# Editing a minibinder against a STAS domain protein

The target was a STAS domain-containing protein from Gammaproteobacteria. Its binding site was a mostly helical surface that mixed hydrophobic side chains with polar and acidic ones.

Target sequence: MAKNSKKNKSTAQDITIDCGDLLDISMVNEINQKLKESLSAGRDISINISNIERIDTAGAQMLCAFYQDAKSKKIKCEWTPPSGIFSKSIEQLGLSEHLEIPATS

Starting binder, 94 residues: SSLLPFPPDLLLRLFKAQLEDLREYLKEYKEEKKKPPEERKKYKAKADARGDFSIAKEIQYKQAEEAGLDDEEAKEVLEEIKEAYEEILEVVDQ

This is the structural model for those sequences.
Amino acid sequence: MAKNSKKNKSTAQDITIDCGDLLDISMVNEINQKLKESLSAGRDISINISNIERIDTAGAQMLCAFYQDAKSKKIKCEWTPPSGIFSKSIEQLGLSEHLEIPATS
Amino acid sequence: SSLLPFPPDLLLRLFKAQLEDLREYLKEYKEEKKKPPEERKKYKAKADARGDFSIAKEIQYKQAEEAGLDDEEAKEVLEEIKEAYEEILEVVDQ
């Protein structure tokens, strides 16, 4: 891991973390484990938020904590196009700027 | 870049929203326990739920520290969250 700082799509795939359709307090342990592991992999990260149908404040805050950690470590992290439920919930919580989620449309 | 720690007012509102979420979760748990076992939703074992709450608590405390949010209102809300976790844990395995 210490030999190549260059990220190359032809030699390593992005890590995808799938948040599924339910991202609430009951998923925090499982998803947080995957998020933390991704920060050590030396690859770009893609977070799949496109299928979320239910999210609570704990789930949203976990993503915020992860995103800030990734930024502080200068790890590239991108979001898939969010579900409508995800976008609405994040906006209602006032978290849009902190996650840098683009509008879906 | 303008990416900053959470403003303390926003973070306090998020803690209050988390508390409301947990109280609703507890209410749902108690209602499920009144149903016949074959009609109940499956819930996580107590040890797994404790893991979820431990990680959520760690995140809450780290963010409060980073935002400098340490006033009495914030401490009270975080204590209420802790109490809600403990209540949920008591009903998870009954």

The binder's opening loop lay against target His98, its first helix crossed target Thr57, and its second helix ran from target Ile25 to Ala65. All structures and outcomes here were computed rather than measured, and real binding may differ. Each variant was made from, and compared with, the best design so far, called the incumbent. Edits always refer to binder residues.

1. Leu10→Tyr, Lys44→Asn, Asp52→Val and Gln63→Tyr were together predicted to be strongly deleterious. The original residues had touched target His98, Ser26, Asn29 and Gln61, respectively. The variant could not be placed reliably on the target, so its contacts offered no explanation, and the starting design remained the incumbent.

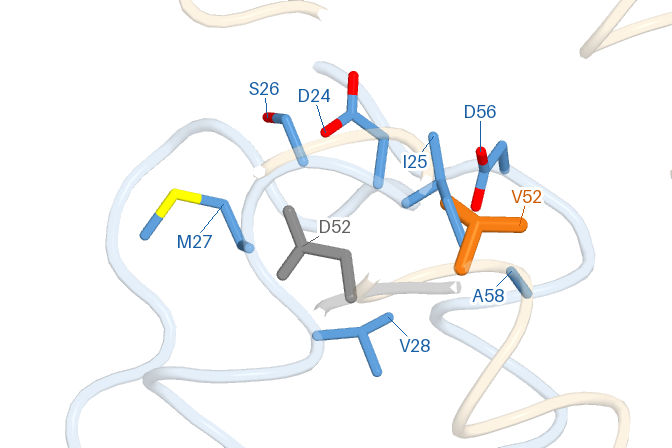
Asp52→Val overlaid on the earlier pose near target Ile25, Ser26 and Val28, with the old side chain gray, the new one orange and target residues blue. In every panel, a dashed line is a polar contact in that particular model; the text counts only contacts that most of the models share.

2. With Ile55→Tyr and Ile59→Thr, the binder underperformed badly in silico. In the second helix, Tyr55 kept target Asn32 and reached Met62 but left Val28 and Asn29. The smaller, polar Thr59 gave up packing against target Met62 and Ala65, so lost hydrophobic coverage may have contributed.

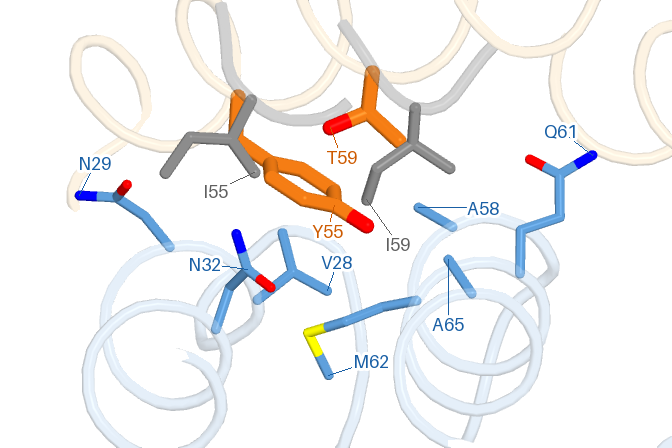
Ile55→Tyr and Ile59→Thr beside target Val28, Asn32, Met62 and Ala65.

3. Leu4→Pro and Leu14→Pro were predicted to destabilize the complex. Loop residue Leu4 had made little contact, but Leu14 had rested on target Thr57, Leu93 and Leu95, which Pro14 only grazed. Proline also lacks a backbone NH and may have disturbed the first helix.

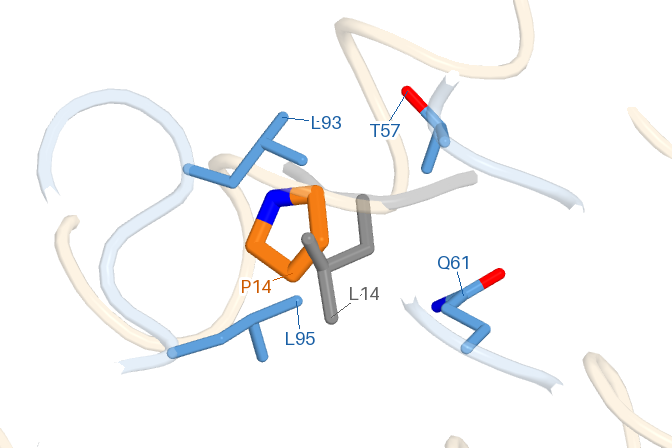
Leu14→Pro facing target Thr57, Gln61, Leu93 and Leu95.

4. The variant with Phe6→Leu and Gln63→Leu outperformed the incumbent in silico. Leu6 stayed against target Cys64 and His98, and its backbone hydrogen-bonded to target Gln68. Position 63 traded a hydrogen bond to target Gln61 for packing across Gln61, Cys64 and Ala65, a partly nonpolar patch that plausibly suited leucine. Binder Lys62 also gained a salt bridge to target Asp69. Both edits were carried forward, their separate contributions unknown.

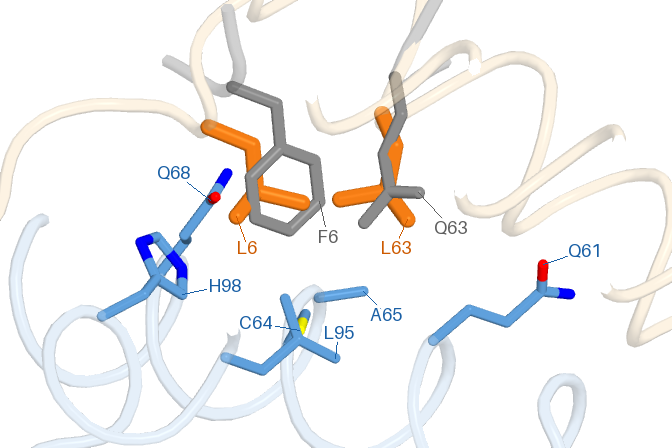
Phe6→Leu and Gln63→Leu with target Gln61, Cys64, Ala65, Gln68 and His98.

5. Leu4→Asn, Pro5→Ala, Ala45→Thr and Asp52→Asn were predicted to be beneficial as a set. Asp52 had hydrogen-bonded to the target backbone at Asn29, whereas Asn52 did so at Ser26, Val28 and Asn29. An amide can donate as well as accept hydrogen bonds, which may explain that fit. Binder Asn4 packed against target Lys71 and made a backbone hydrogen bond to target His98, while positions 5 and 45 stayed peripheral. All four edits entered the new incumbent.

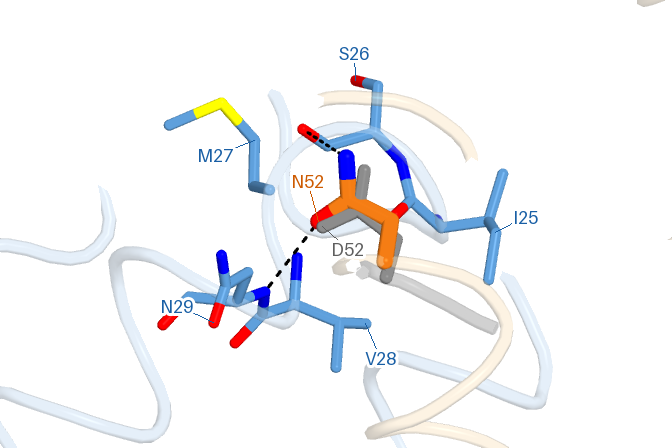
Asp52→Asn alongside target Ile25 through Asn29.

6. Combining Lys42→Asp, Ala56→Asp, Gln60→Tyr and Leu63→Ala gave what was expected to be a much weaker binder. The charge reversal at 42 removed a salt bridge to target Asp24, and Ala63 lost the leucine's packing on target Gln61, Cys64 and Ala65. The binder shifted, leaving no edited residue in steady contact.

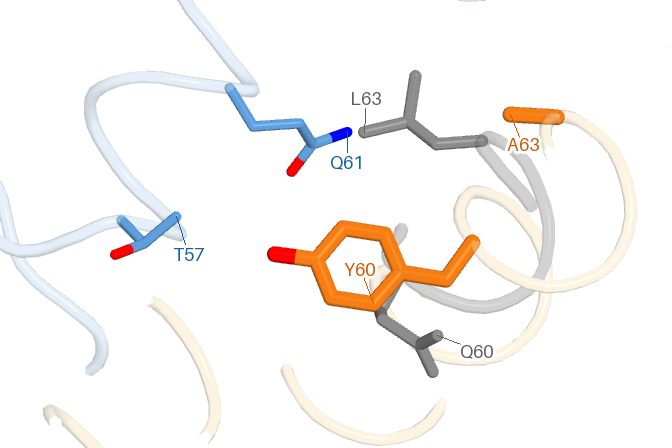
Leu63→Ala and Gln60→Tyr near target Thr57 and Gln61, with the earlier binder overlaid on the variant's pose.

7. Asp21→Tyr with Tyr43→Trp underperformed in silico. Asp21 had sat near the like charge of target Asp56, but it had also hydrogen-bonded to the backbone and side chain of target Thr57. Tyr21 merely leaned on target Asp56. New packing by Trp43 on target Ile25 and Ser26 apparently did not make up for the lost bonds.

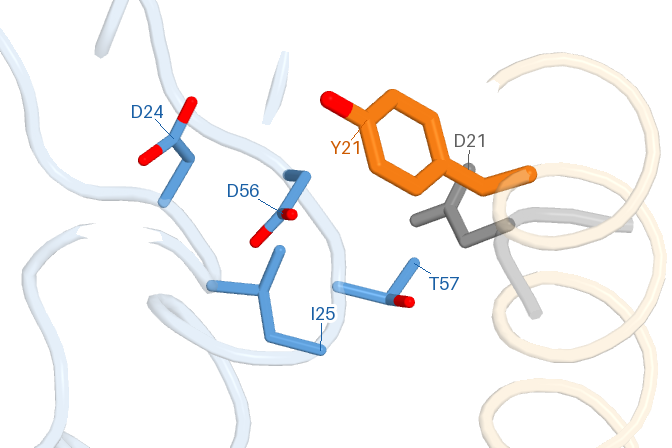
Asp21→Tyr next to target Asp56 and Thr57.

8. Leu14→Phe and Phe53→Ile were predicted to be deleterious. Phe14 extended its contacts to target Ala60 and Leu95, and Ile53 still met target Ile25. However, the binder's opening loop lost packing on target Cys64, Lys71 and Leu95, a reminder that a local gain can come with losses elsewhere.

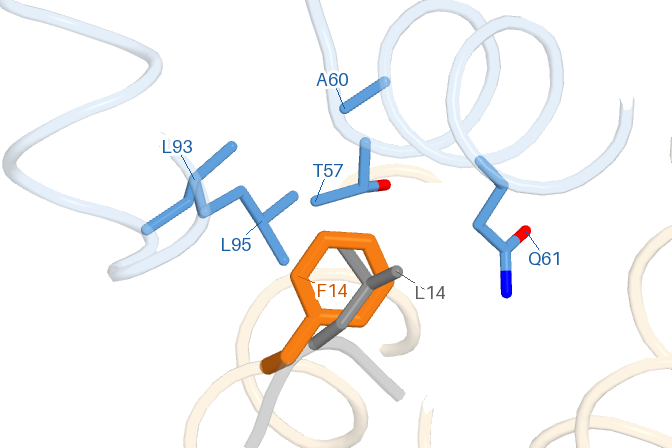
Leu14→Phe among target Thr57, Ala60, Gln61, Leu93 and Leu95.

9. The pair Tyr25→Phe and Phe53→Ile was expected to yield a weaker binder. Both positions still packed against target Ile25, but removing the tyrosine hydroxyl ended a hydrogen bond to target Asp56. Phe53→Ile was shared with the previous variant, suggesting that the aromatic ring mattered, although that edit was not tested alone.

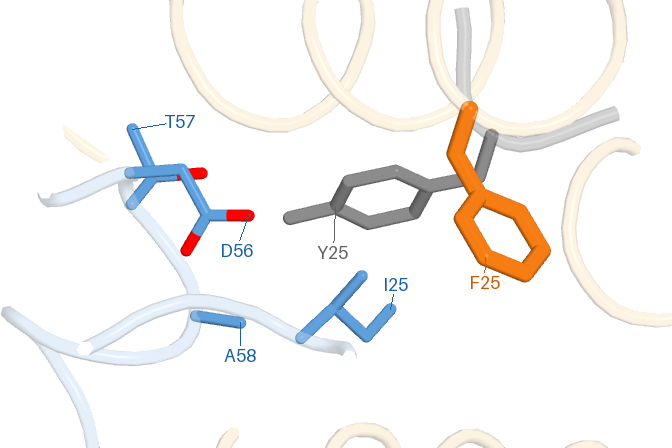
Tyr25→Phe beside target Ile25 and Asp56.

10. Arg13→Leu, Asp21→Glu, Tyr43→Met and Ile55→Arg were predicted to destabilize the complex severely. Glu21 preserved the hydrogen bonds to target Thr57. Ile55 had fitted against target Val28 and Asn32, whereas Arg55 only brushed the surface, and the binder moved. A long, charged side chain may have been a poor match there.

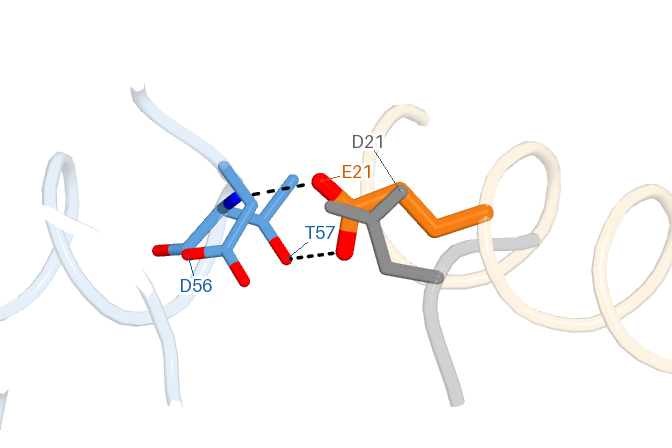
Asp21→Glu with target Asp56 and Thr57.

11. A variant carrying Asn4→Asp, Tyr25→Phe, Asn52→Phe and Ala56→Gln underperformed by a wide margin in silico. Asp4 retained the old contacts, but positions 25 and 56 disengaged. Phe52 touched only target Ile25, and its ring could not replace the amide's hydrogen bonds to the target backbone, a likely part of the cost.

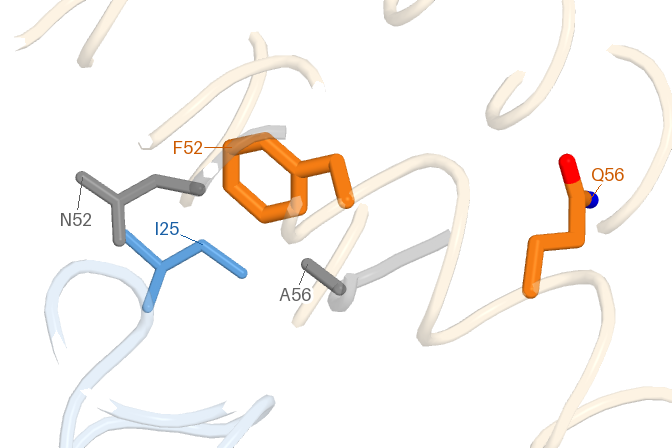
Asn52→Phe and Ala56→Gln near target Ile25, with the earlier binder overlaid on the variant's pose.

12. Arg13→Leu and Lys42→Arg were predicted to be neutral, and the incumbent was kept. Position 13 lost its hydrogen bond to the backbone of target Gln92. Arg42 stayed on target Ser26 but lost the salt bridge to target Asp24 and approached the like charge of target Arg54. Either those bonds mattered little, or a new salt bridge from binder Glu28 to target Arg54 compensated.

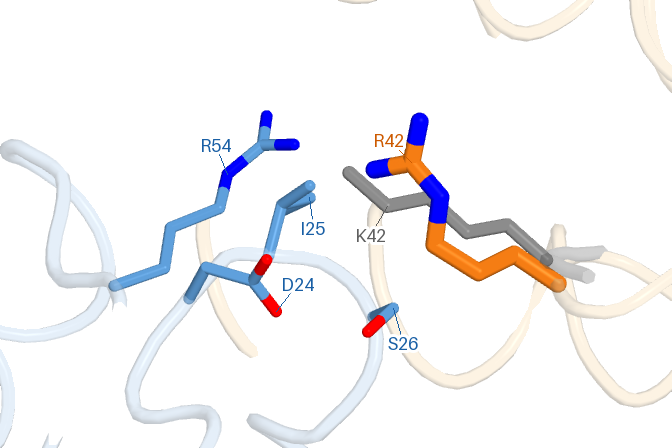
Lys42→Arg near target Asp24, Ser26 and Arg54.

13. After Asn52→Leu and Glu66→Leu, the binder was expected to be far weaker. Leu52 kept only its packing on target Ile25, position 66 lost a hydrogen bond to target Gln68, and the pose changed. Leucine is close to asparagine in size, which suggested that position 52 needed polarity, though the second edit may share the blame.

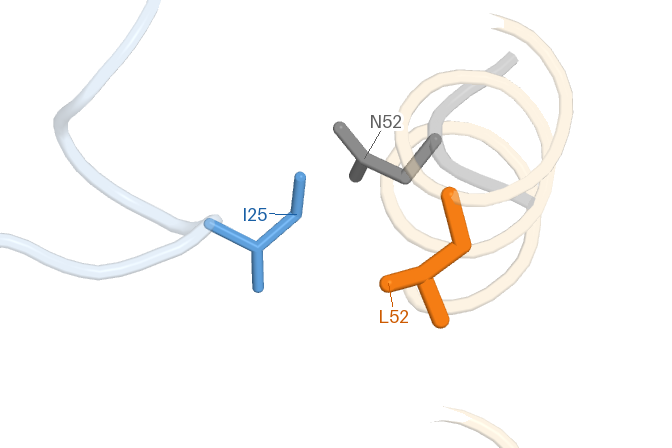
Asn52→Leu near target Ile25, with the earlier binder overlaid on the variant's pose.

14. Leu6→Phe, Leu14→Phe, Gln18→His and Gly51→Ala roughly matched the incumbent in silico and were not adopted. Phe14 again reached target Ala60 and Leu95, His18 hydrogen-bonded to target Thr57 instead of Gln61, and Ala51 met target Asn29. Phe6 lost contact with target Cys64 and Gln68, so gains and losses may have balanced.

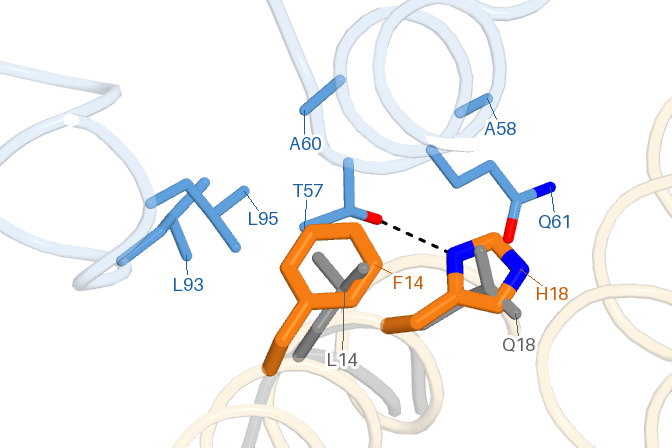
Leu14→Phe and Gln18→His with target Thr57, Ala58, Gln61 and Leu93.

15. For Glu24→Ala, Tyr25→Leu, Gly51→Gln and Ile55→Thr, the predicted effect was neutral, leaving the incumbent in place. Thr55, β-branched like isoleucine, held on to target Val28 and Asn32 and hydrogen-bonded to target Asn29, which Gln51 also touched. Leu25 lost the bond to target Asp56, which therefore seemed dispensable in this combination.

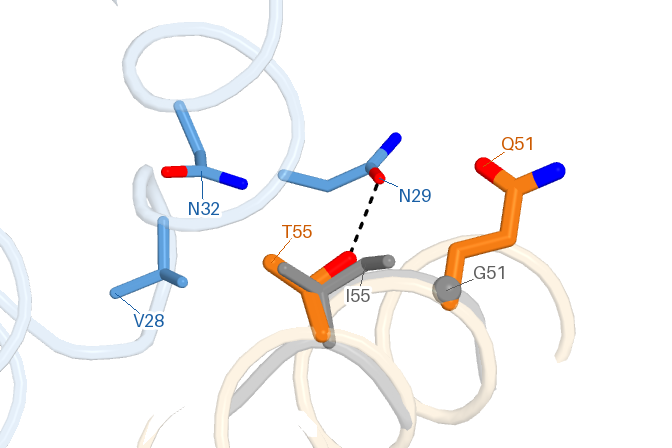
Ile55→Thr and Gly51→Gln against target Val28, Asn29 and Asn32.

16. Gln18→Lys, Phe53→Tyr, Gln60→Leu and Tyr85→His were predicted to be highly deleterious. Gln18 had hydrogen-bonded to target Gln61, which binder Gln60 and Tyr85 had also skimmed, so three edits converged on one spot. No dependable pose emerged, and the cause stayed unresolved.

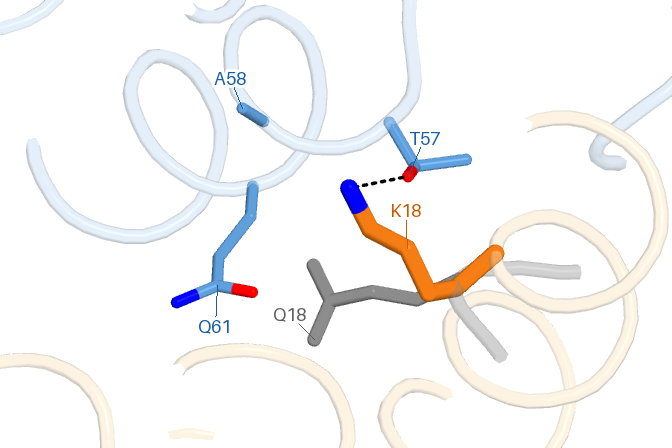
Gln18→Lys near target Thr57, Ala58 and Gln61.

17. Leu6→Tyr plus Asn52→His greatly underperformed in silico. Tyr6 still packed against target Cys64 and His98 but lost its backbone hydrogen bond to target Gln68. His52, although polar, kept only the contact with target Ile25, suggesting that the shape of the hydrogen-bonding group mattered too.

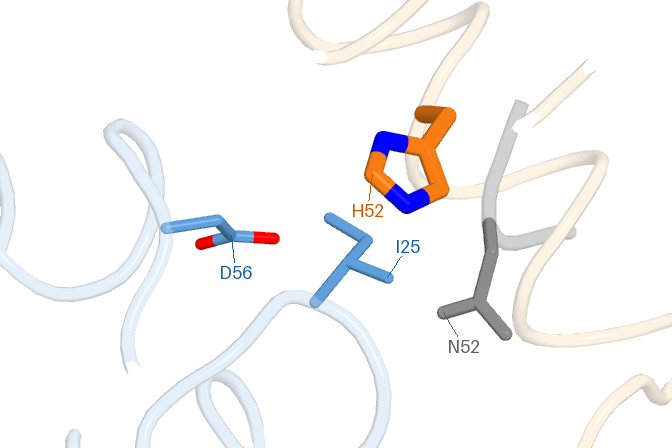
Asn52→His near target Ile25 and Asp56, with the earlier binder overlaid on the variant's pose.

The best design overall was variant 5, which outperformed the start in silico and had a confidently predicted interface. It carried Leu4→Asn, Pro5→Ala, Phe6→Leu, Ala45→Thr, Asp52→Asn and Gln63→Leu.

Final sequence: SSLNALPPDLLLRLFKAQLEDLREYLKEYKEEKKKPPEERKKYKTKADARGNFSIAKEIQYKLAEEAGLDDEEAKEVLEEIKEAYEEILEVVDQ

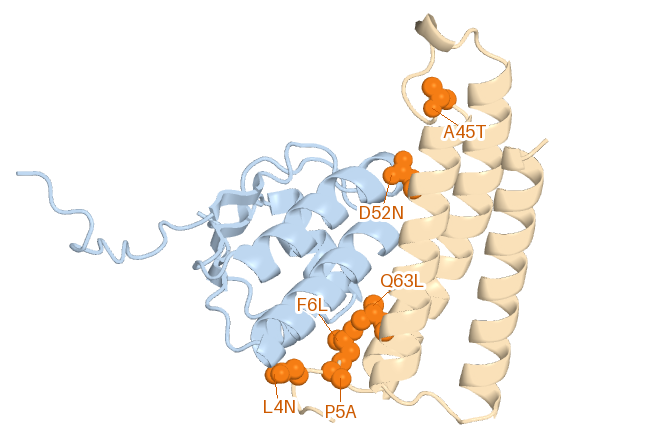
The whole final complex, with the target pale blue, the binder pale orange and side chains that differ from the start as orange spheres.

Because every variant combined edits, preferences at single positions remain inferences. The predictions favored asparagine at binder position 52, hydrogen-bonded to the target backbone at Ser26, Val28 and Asn29. They also favored leucine at 63 against target Gln61, Cys64 and Ala65, together with leucine at 6 against target Cys64 and His98. Around these, they favored keeping binder Asp21 bonded to target Thr57, Phe53 on target Ile25, a compact branched residue at 55 on target Val28, and hydrophobic side chains at 14 and 59. Binder positions 13, 25 and 42 tolerated some change.

The predictions argued against valine, leucine, phenylalanine or histidine at binder position 52, tyrosine or arginine at 55, alanine or tyrosine at 63, proline at 14, and trading the hydrogen bonds at 21 for bulk.